# Swaps in a minibinder against 5-formyltetrahydrofolate cyclo-ligase

The target is 5-formyltetrahydrofolate cyclo-ligase.

Target sequence: MDLRARKRELRKAMVERILALDPADRRTHEANLAARFTSLPGFAAAKSVLLYATAFPEEIATQSMLEVALEQGKHLVCPRVDRVQRRLRLYRVGDLNTDFKRGMLGIPEPHDGCPEVEPEQVDWVLVPGLAFDARGYRIGRGAGHYDRLLPTLRHDVPRWALAFDCQMVDALPVEPHDVSLDGVVSPGTTVVCPRPEDTGANPVWRDDDSDRA

Starting binder sequence: MDEENGEIAGVPVEAILELARVVVMKNRIDQDFAPSEGTPEERREFEEKTLREFREEARRRFPDLSEEELEEVMEFLRELLEEFLEEEGDQQ

Co-folded model of the target and the binder:
């Protein structure tokens, strides 16, 4: 079986499960997660926090989290897809009412007037996904945007995800260069995932001084 | 015709946008859609599947719509899909 096909089937199944959640239960769980995210490791010390603005209904609603980050004086950073370069670009958002525009399908995006933020400026990141496992791996929607973004962040940036309980699975198909998270929080579970390396160097591949050939 | 916090056939525009995002995302995952997949056949298959599922989902989410009201919602959904495909396939 093709690894790509296995991932595609898993993504489809997970979207269906998420959208089948009872709406009242879903709202309760989202409120629970929103009340807890600022207590996650590294958030209190972070000046600049990268949070996604919910674009799709299978994503946890983040509006209240964006509000809380601004209320706490964080430099709120939100991503926007650069469709030409097929990567995420990061923007500083200071006002949730004026700094977003309606993008494709009505998805909120930071508008062109927002200052662009370099990945090295990010101190903490909330990472979206469709499914997560106890090792801190995830499967996203398939475009690979966060898989390309995460390695560009500083090595010590905490990388956390929020999830519904149904998104926690036993084991995901993992490739050698997939980036793991520091942890995942669901209403019923908190998973802390020690990084594979003890040296404090690059997160998921060799980082010795010798150049690899 | 007034379209700010507007409605179409008595349905809030935001509910229709959410429906569109759900269906488009699911079908994009199924088709492994990429910019280079602008072949006429692949686009046509994606469009046909997506429009069919828009109608099914609209009936499920908005069961009180008459057939005429449903077609008003479908016309808006079709316009959204056309915009999505233009931005995904031709970024200029």
């Amino acid at each position: 079986m093709d690894l790509r096909a296995r991932k595609r089937e898993l993504r489809k199944a997970m979207v269906e499960r998420i959208l089948a959640l009872d709406p009242a239960d879903r709202r309760t769980h989202e409120a629970n997660l929103a009340a807890r995210f600022t207590s996650l490791p590294g958030f209190a010390a972070a000046k600049s926090v990268l949070l996604y603005a919910t674009a799709f209904p299978e994503e946890i609603a983040t509006q209240s989290m964006l509000e809380v980050a601004l209320e706490q004086g964080k430099h709120l950073v939100c991503p926007r897809v650069d469709r030409v370069q097929r990567r995420l670009r990061l923007y500083r958002v200071g006002d949730l009412n004026t700094d977003f525009k309606r993008g494709m399908l009505g998805i909120p995006e930071p508008h062109d007037g927002c200052p662009e933020v370099e990945p090295e400026q990010v101190d903490w990141v909330l990472v979206p996904g469709l499914a997560f496992d106890a090792r801190g791996y995830r499967i996203g929607r398939g475009a690979g945007h966060y898989d390309r973004l995460l390695p560009t962040l500083r090595h010590d940036v905490p990388r956390w995800a929020l999830a519904f309980d149904c998104q926690m699975v036993d084991a995901l198909p993992v490739e050698p260069h997939d980036v793991s998270l520091d942890g995942v929080v669901s209403p019923g579970t908190t998973v802390v995932c020690p990084r594979p390396e003890d040296t404090g160097a690059n997160p998921v591949w060799r980082d010795d001084d010798s150049d690899r050939a | 015709m007034d379209e700010e916090n507007g409605e179409i056939a008595g349905v809030p525009v935001e509910a229709i946008l959410e429906l569109a995002r759900v269906v488009v995302m699911k079908n994009r995952i199924d088709q492994d859609f990429a910019p280079s997949e602008g072949t006429p056949e692949e686009r046509r298959e994606f469009e046909e599947k997506t429009l069919r599922e828009f109608r099914e989902e609209a009936r499920r989410r908005f069961p009180d719509l008459s057939e005429e009201e449903l077609e008003e919602v479908m016309e808006f959904l079709r316009e959204l899909l056309e915009e999505f495909l233009e931005e995904e396939g031709d970024q200029q």

All structures and outcomes here are computer predictions, untested in the laboratory.

## A20Y/K26N

Q: The starting binder has no reliable placement on the target, so A20 and K26, in its first helix, have no assignable contacts. What does A20Y/K26N do?

A: Computed binding goes down. The variant cannot be placed reliably either, so contacts offer no explanation. The start remains the working design.

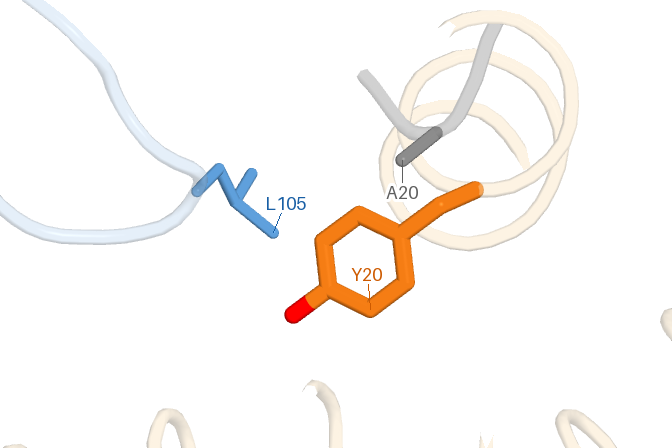
Binder swap A20Y, with the old side chain in gray, the new one in orange and target L105 in blue. Throughout, dashed lines are the polar contacts of just the one model drawn; the text counts only contacts that most of the models share.

## E3L

Q: Binder E3 lies in the N-terminal loop, also without known contacts. What happens when E3L replaces its acid with a hydrophobic side chain?

A: The variant is expected to be a stronger binder and becomes the working design. It now adopts a definite pose, with L3 lying against target R102 and making a backbone hydrogen bond to it. Leucine may suit the nonpolar stretch of that arginine's side chain.

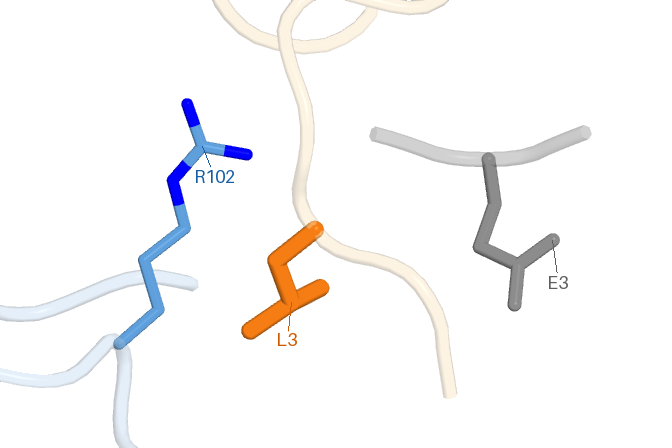
E3L beside target R102, with the old binder laid onto the new pose.

## E14R/V24A/I29M/F84M

Q: In binder helix 1, E14 forms a salt bridge with target R102, V24 touches target L105, and I29 meets target R11 and K12. In helix 3, F84 rests on target M104 and L105. How does E14R/V24A/I29M/F84M fare?

A: It is far less likely to bind, by the model, and is dropped. No dependable pose remains. E14R would face one arginine with another, while V24A and F84M may loosen the packing around target L105, but their effects cannot be separated.

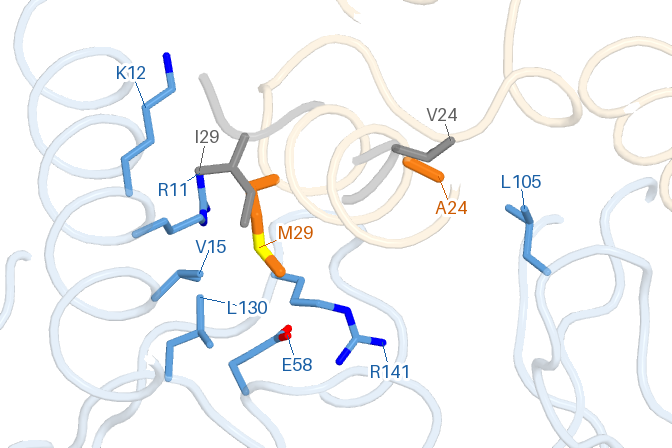
I29M and V24A, with target residues including R11, K12, V15 and L105.

## L17M/S36N

Q: Binder L17, in helix 1, sits against target R102 and G106, while loop residue S36 grazes target R86. What follows from L17M/S36N?

A: A weaker binder is expected, so the working design stands. The pose becomes uncertain. Flexible methionine may fit less snugly than branched leucine, though S36N could also contribute.

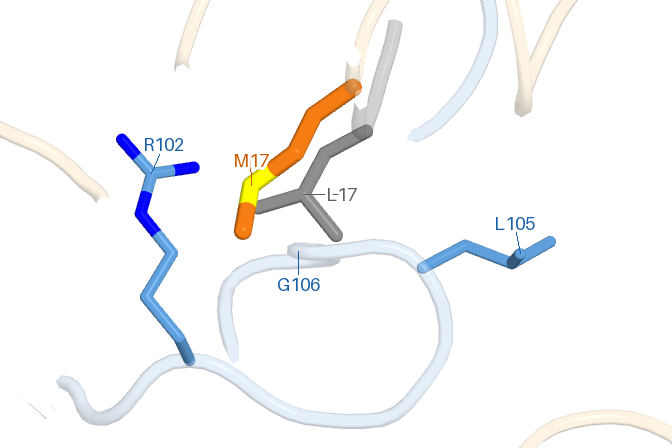
L17M near target R102, L105 and G106.

## E4D/R21F/D90V

Q: Binder R21, in helix 1, hydrogen-bonds to the backbone of target A55 and L105 and leans on target F56 and L105. Loop residue E4 brushes target R102, and D90 in helix 3 has no lasting contact. What does E4D/R21F/D90V do?

A: Computed binding stays about level, and the swaps are not kept. In a shifted pose, F21 lies against target P57, L105 and I107, while D4 and V90 have no regular partner. Binder I29 gains target V15, but binder R28 nears the like-charged target R141. Binder V22 loses target P57, and binder E88 loses its salt bridge to target R83. The new hydrophobic packing may roughly offset these costs.

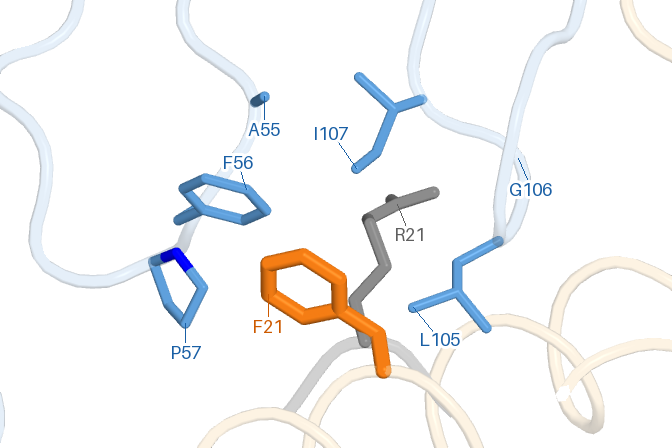
R21F among target A55, F56, P57, L105, G106 and I107.

## V22Y/E87Y

Q: Binder V22, in helix 1, touches target P57, and E87, in helix 3, touches target R83. What is the effect of V22Y/E87Y?

A: Computed binding goes up, and both swaps enter the working design. Y22 reaches target L19, and Y87 lies across target R83 and M104. Binder Q91 gains a backbone hydrogen bond to target R86, while binder D32 loses a salt bridge to target R4. The rings probably cover more nonpolar surface, though neither can be credited alone.

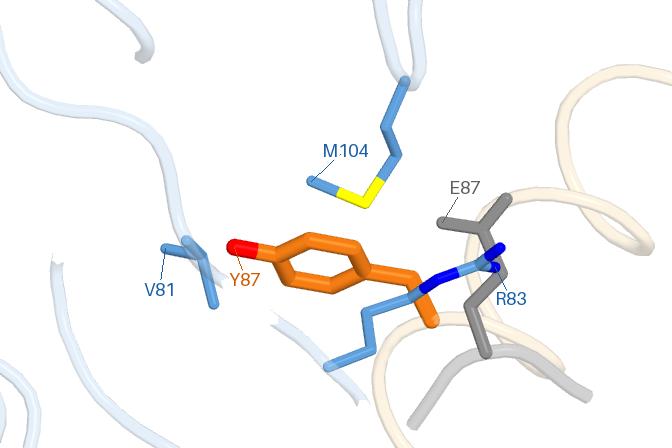
E87Y with target V81, R83 and M104.

## R21L/Y87I

Q: Binder R21 now hydrogen-bonds to the backbone of target L105, and Y87 covers target R83 and M104. How does R21L/Y87I compare?

A: It is expected to be a much weaker binder and is set aside. The model can no longer place it with confidence. Since a variant with F21 holds level, losing arginine's hydrogen bond may not be the whole reason. These shorter side chains may lack the necessary reach at either position.

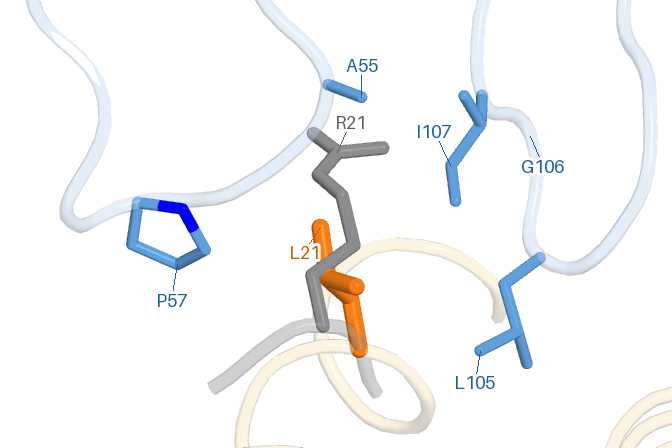
R21L with target A55, P57, L105, G106 and I107.

## E14Q/V24P/R28M/D30L

Q: Along binder helix 1, E14 pairs with target R102, V24 touches target L105, R28 sits near the positive target R141, and D30 pairs with target K12. What comes of E14Q/V24P/R28M/D30L?

A: By the model, the variant is less likely to bind, and nothing is carried forward. Its placement is unreliable. Proline in mid-helix is a plausible cause because it interrupts backbone hydrogen bonding, and E14Q also removes a charge pair. Either could mask what the other swaps do.

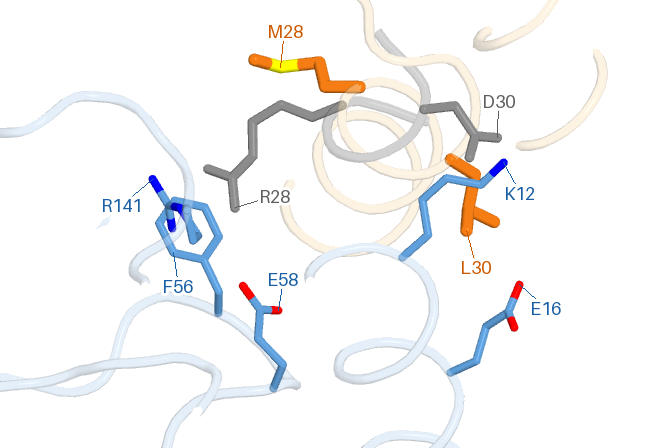
D30L and R28M with target K12, E16, F56, E58 and R141.

## R21G/R28Q/F84D

Q: Binder R21 bonds to the backbone of target L105, R28 lies near target R141, and F84 covers target M104 and L105. What does R21G/R28Q/F84D do?

A: Computed binding goes down sharply, leaving the working design unchanged. No clear pose emerges. Glycine removes a side chain and can loosen the helix, while aspartate would put a charge against a hydrophobic patch. These costs probably outweigh any repulsion that R28Q relieves.

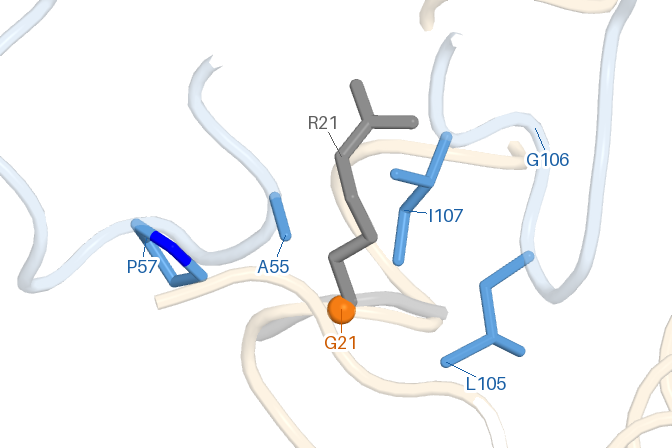
R21G, with the variant laid onto the earlier design's pose, near target A55, P57, L105, G106 and I107.

## M25F/E83D/F84Y

Q: Binder M25, in helix 1, touches target F56 and E58. In helix 3, E83 has no stable contact, and F84 meets target M104 and L105. How does M25F/E83D/F84Y fare?

A: The model finds it more likely to bind, and it becomes the working design. F25 nestles among target F56, L105, I107 and R141. Y84 keeps the old partners, and D83 still has none. A ring filling this largely hydrophobic site makes M25F the likeliest contributor, although it is not tested alone.

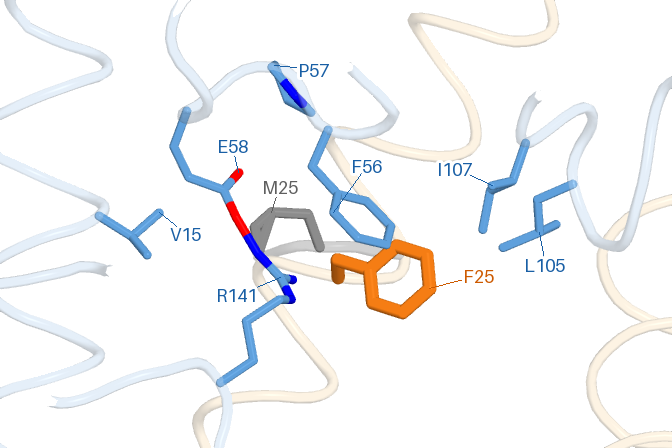
M25F among target residues including F56, L105, I107 and R141.

## Q31L/A34K

Q: Neither binder Q31, in helix 1, nor A34, in the following loop, consistently touches the target. What happens with Q31L/A34K?

A: The variant is about as likely to bind, by the model, and is not adopted. Neither new side chain engages the target, which may be why. Binder R21 adds packing against target A55, F56 and I107 without evident benefit.

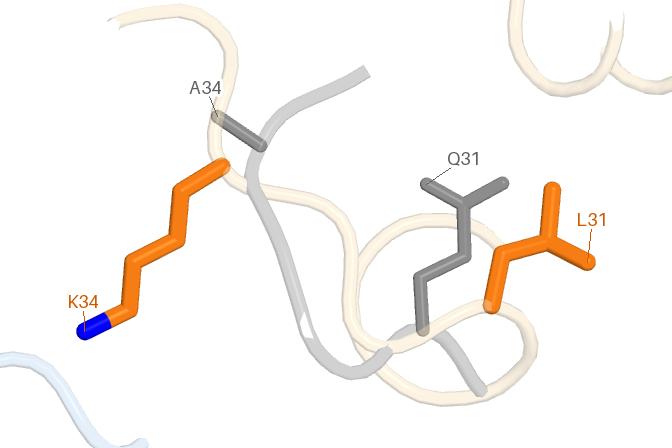
A34K and Q31L, with no target residue close enough to draw.

## E4S/F25Y

Q: Binder E4 now holds target R102 through packing, a salt bridge and a backbone hydrogen bond. F25 sits among target F56, L105, I107 and R141. What does E4S/F25Y do?

A: A far weaker binder is expected, and both swaps are discarded. The pose moves, S4 lets go of the target, and Y25 retains only target F56. The added hydroxyl may fit poorly in a tight, mostly nonpolar site, but the lost hold on target R102 could matter as much.

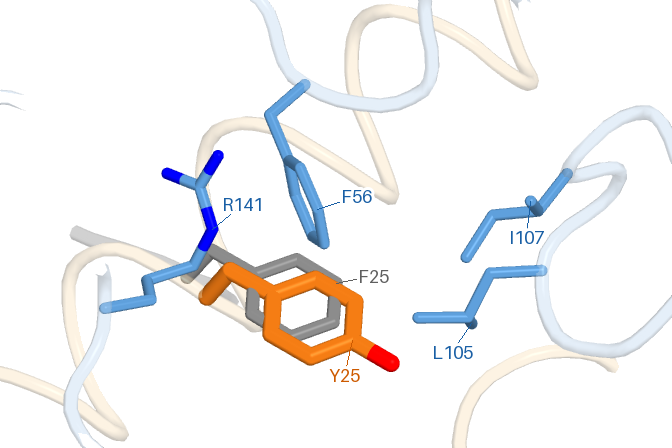
F25Y with target F56, L105, I107 and R141.

## N27L

Q: Binder N27 lies in helix 1 without any persistent target contact. What is the effect of N27L?

A: Computed binding goes down, so N27 stays. Leucine finds no partner on the target either, and the contacts do not explain the result.

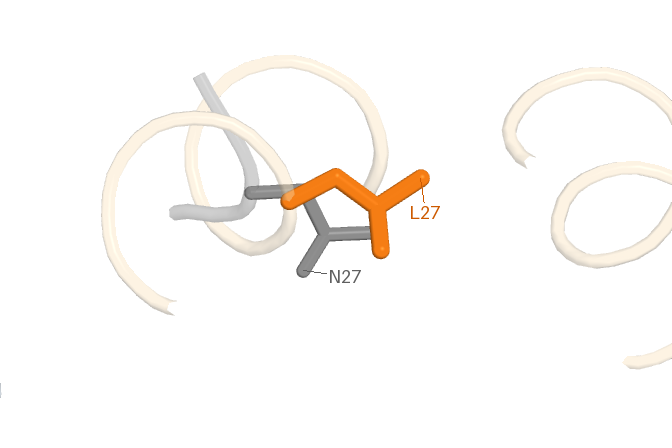
N27L, with no target residue near enough to show.

## N5A/R28E/D30L/E72R

Q: Binder D30 forms a salt bridge with target K12. R28, earlier near target R141, now has no stable contact, nor do loop residue N5 and helix 3 residue E72. How does N5A/R28E/D30L/E72R compare?

A: Computed binding goes up greatly, making this the working design. The pose adjusts, with E28 forming a salt bridge to target R141 and L30 lying along target K12 and E16. Binder L17 gains target L105, binder R21 gains target I107, and binder F25 trades packing against target R141 for a backbone hydrogen bond to it.

The charge reversal plausibly turns a repelling neighbor into a partner, while leucine can cover the nonpolar stems of charged side chains. No swap is isolated, however, and D30L also appears in the earlier, discarded proline variant.

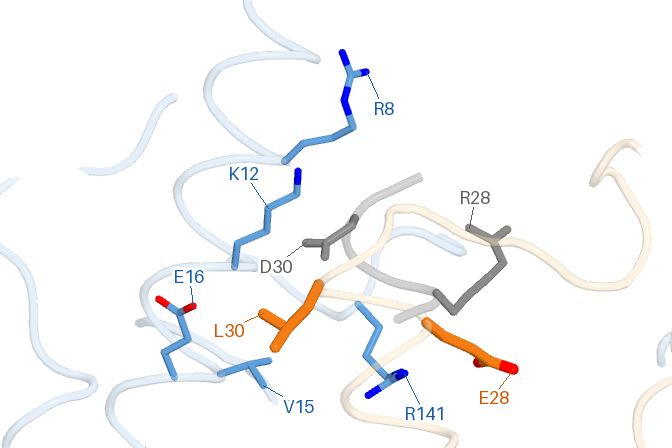
D30L and R28E with target R8, K12, V15, E16 and R141.

## E14D/E28F/L30E/E88W

Q: Binder E14, E28 and E88 form salt bridges with target R102, R141 and R83, respectively, and L30 rests on target K12 and E16. What follows from E14D/E28F/L30E/E88W?

A: Binding becomes much less likely, by the model, and the working design stands. In an altered pose, D14 keeps its salt bridge, but F28 only skims target R141, W88 grazes target A143, and E30 has no firm contact.

Binder L17 and F25 both lose target L105, with F25 picking up packing against target E58 and R141. Binder R21 exchanges target I107 for a hydrogen bond to the backbone of target A55. Broken charge pairs and poorer hydrophobic packing probably both contribute.

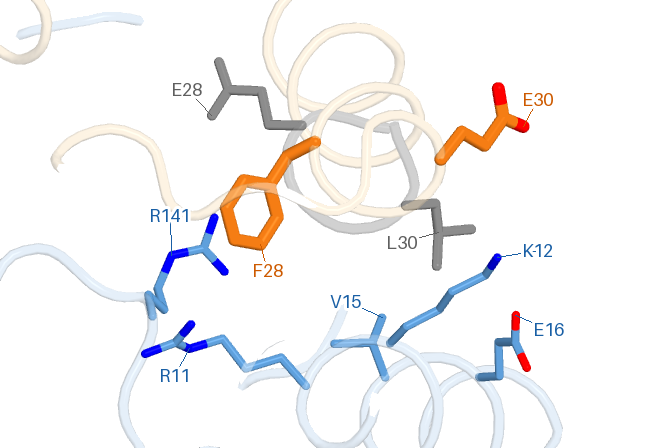
L30E and E28F with target R11, K12, V15, E16 and R141.

## E45A/D90S

Q: Binder E45, in helix 2, and D90, in helix 3, make no sustained target contact. What does E45A/D90S do?

A: Computed binding hardly changes, and the swaps are not kept. A45 has no partner and S90 merely brushes target R83, suggesting that both are peripheral.

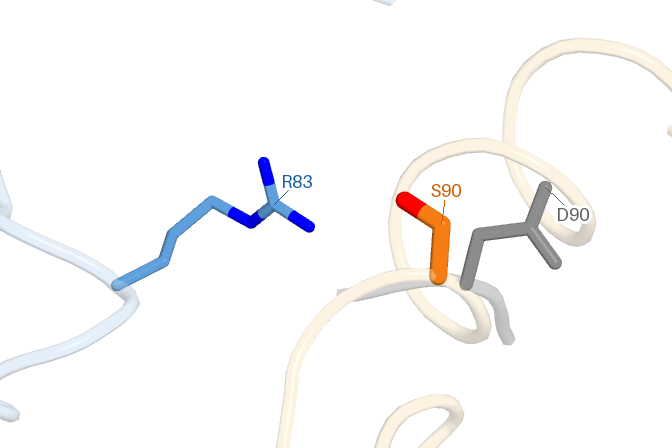
D90S beside target R83.

## The final design

The best design overall carries E3L/N5A/V22Y/M25F/R28E/D30L/E72R/E83D/F84Y/E87Y. It is expected to be a far stronger binder than the start, and its interface is predicted with confidence.

Final binder sequence: MDLEAGEIAGVPVEAILELARYVVFKNEILQDFAPSEGTPEERREFEEKTLREFREEARRRFPDLSEEELERVMEFLRELLEDYLEYEGDQQ

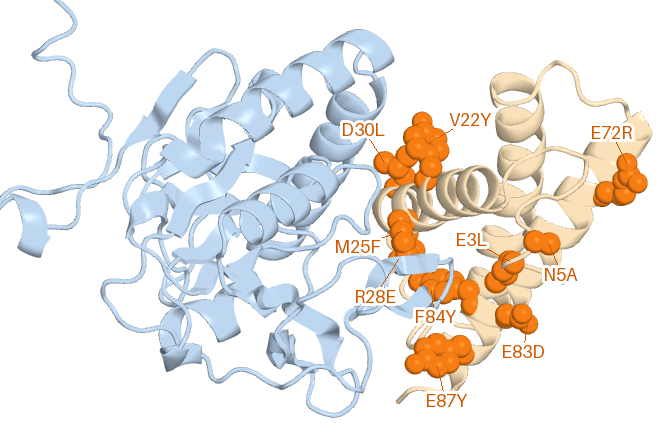
The whole final complex, with the target in pale blue, the binder in pale orange and side chains that differ from the start as orange spheres.

## What this target wants from a binder

The predictions favor hydrophobic cover around target M104, L105 and I107 and the nearby F56 and P57. Binder helix 1 supplies L17, V24 and the F25 ring, along with R21, which both packs and hydrogen-bonds to the backbone of target L105 and G106. Binder Y22 and K26 extend the contact to target L19. From helix 3, the aromatic Y84 and Y87 close over target M104.

Around this center, the model favors acids facing the target's arginines: binder E14 with target R102, E28 with target R141, D32 with target R8, and E88 with target R83. Aliphatic side chains at binder positions 29 and 30 suit the target helix around K12. Binder L3 helps establish a predicted pose, although it is not among the final contacts.

The predictions disfavor variants that shrink binder positions 21, 24 or 87, put proline or glycine in helix 1, give up the ring at 84, add a hydroxyl at 25, or remove the paired acids. These cautions come from combined swaps, so each is an inference. A position without target contacts is not automatically free to change either, since N27L alone lowers computed binding.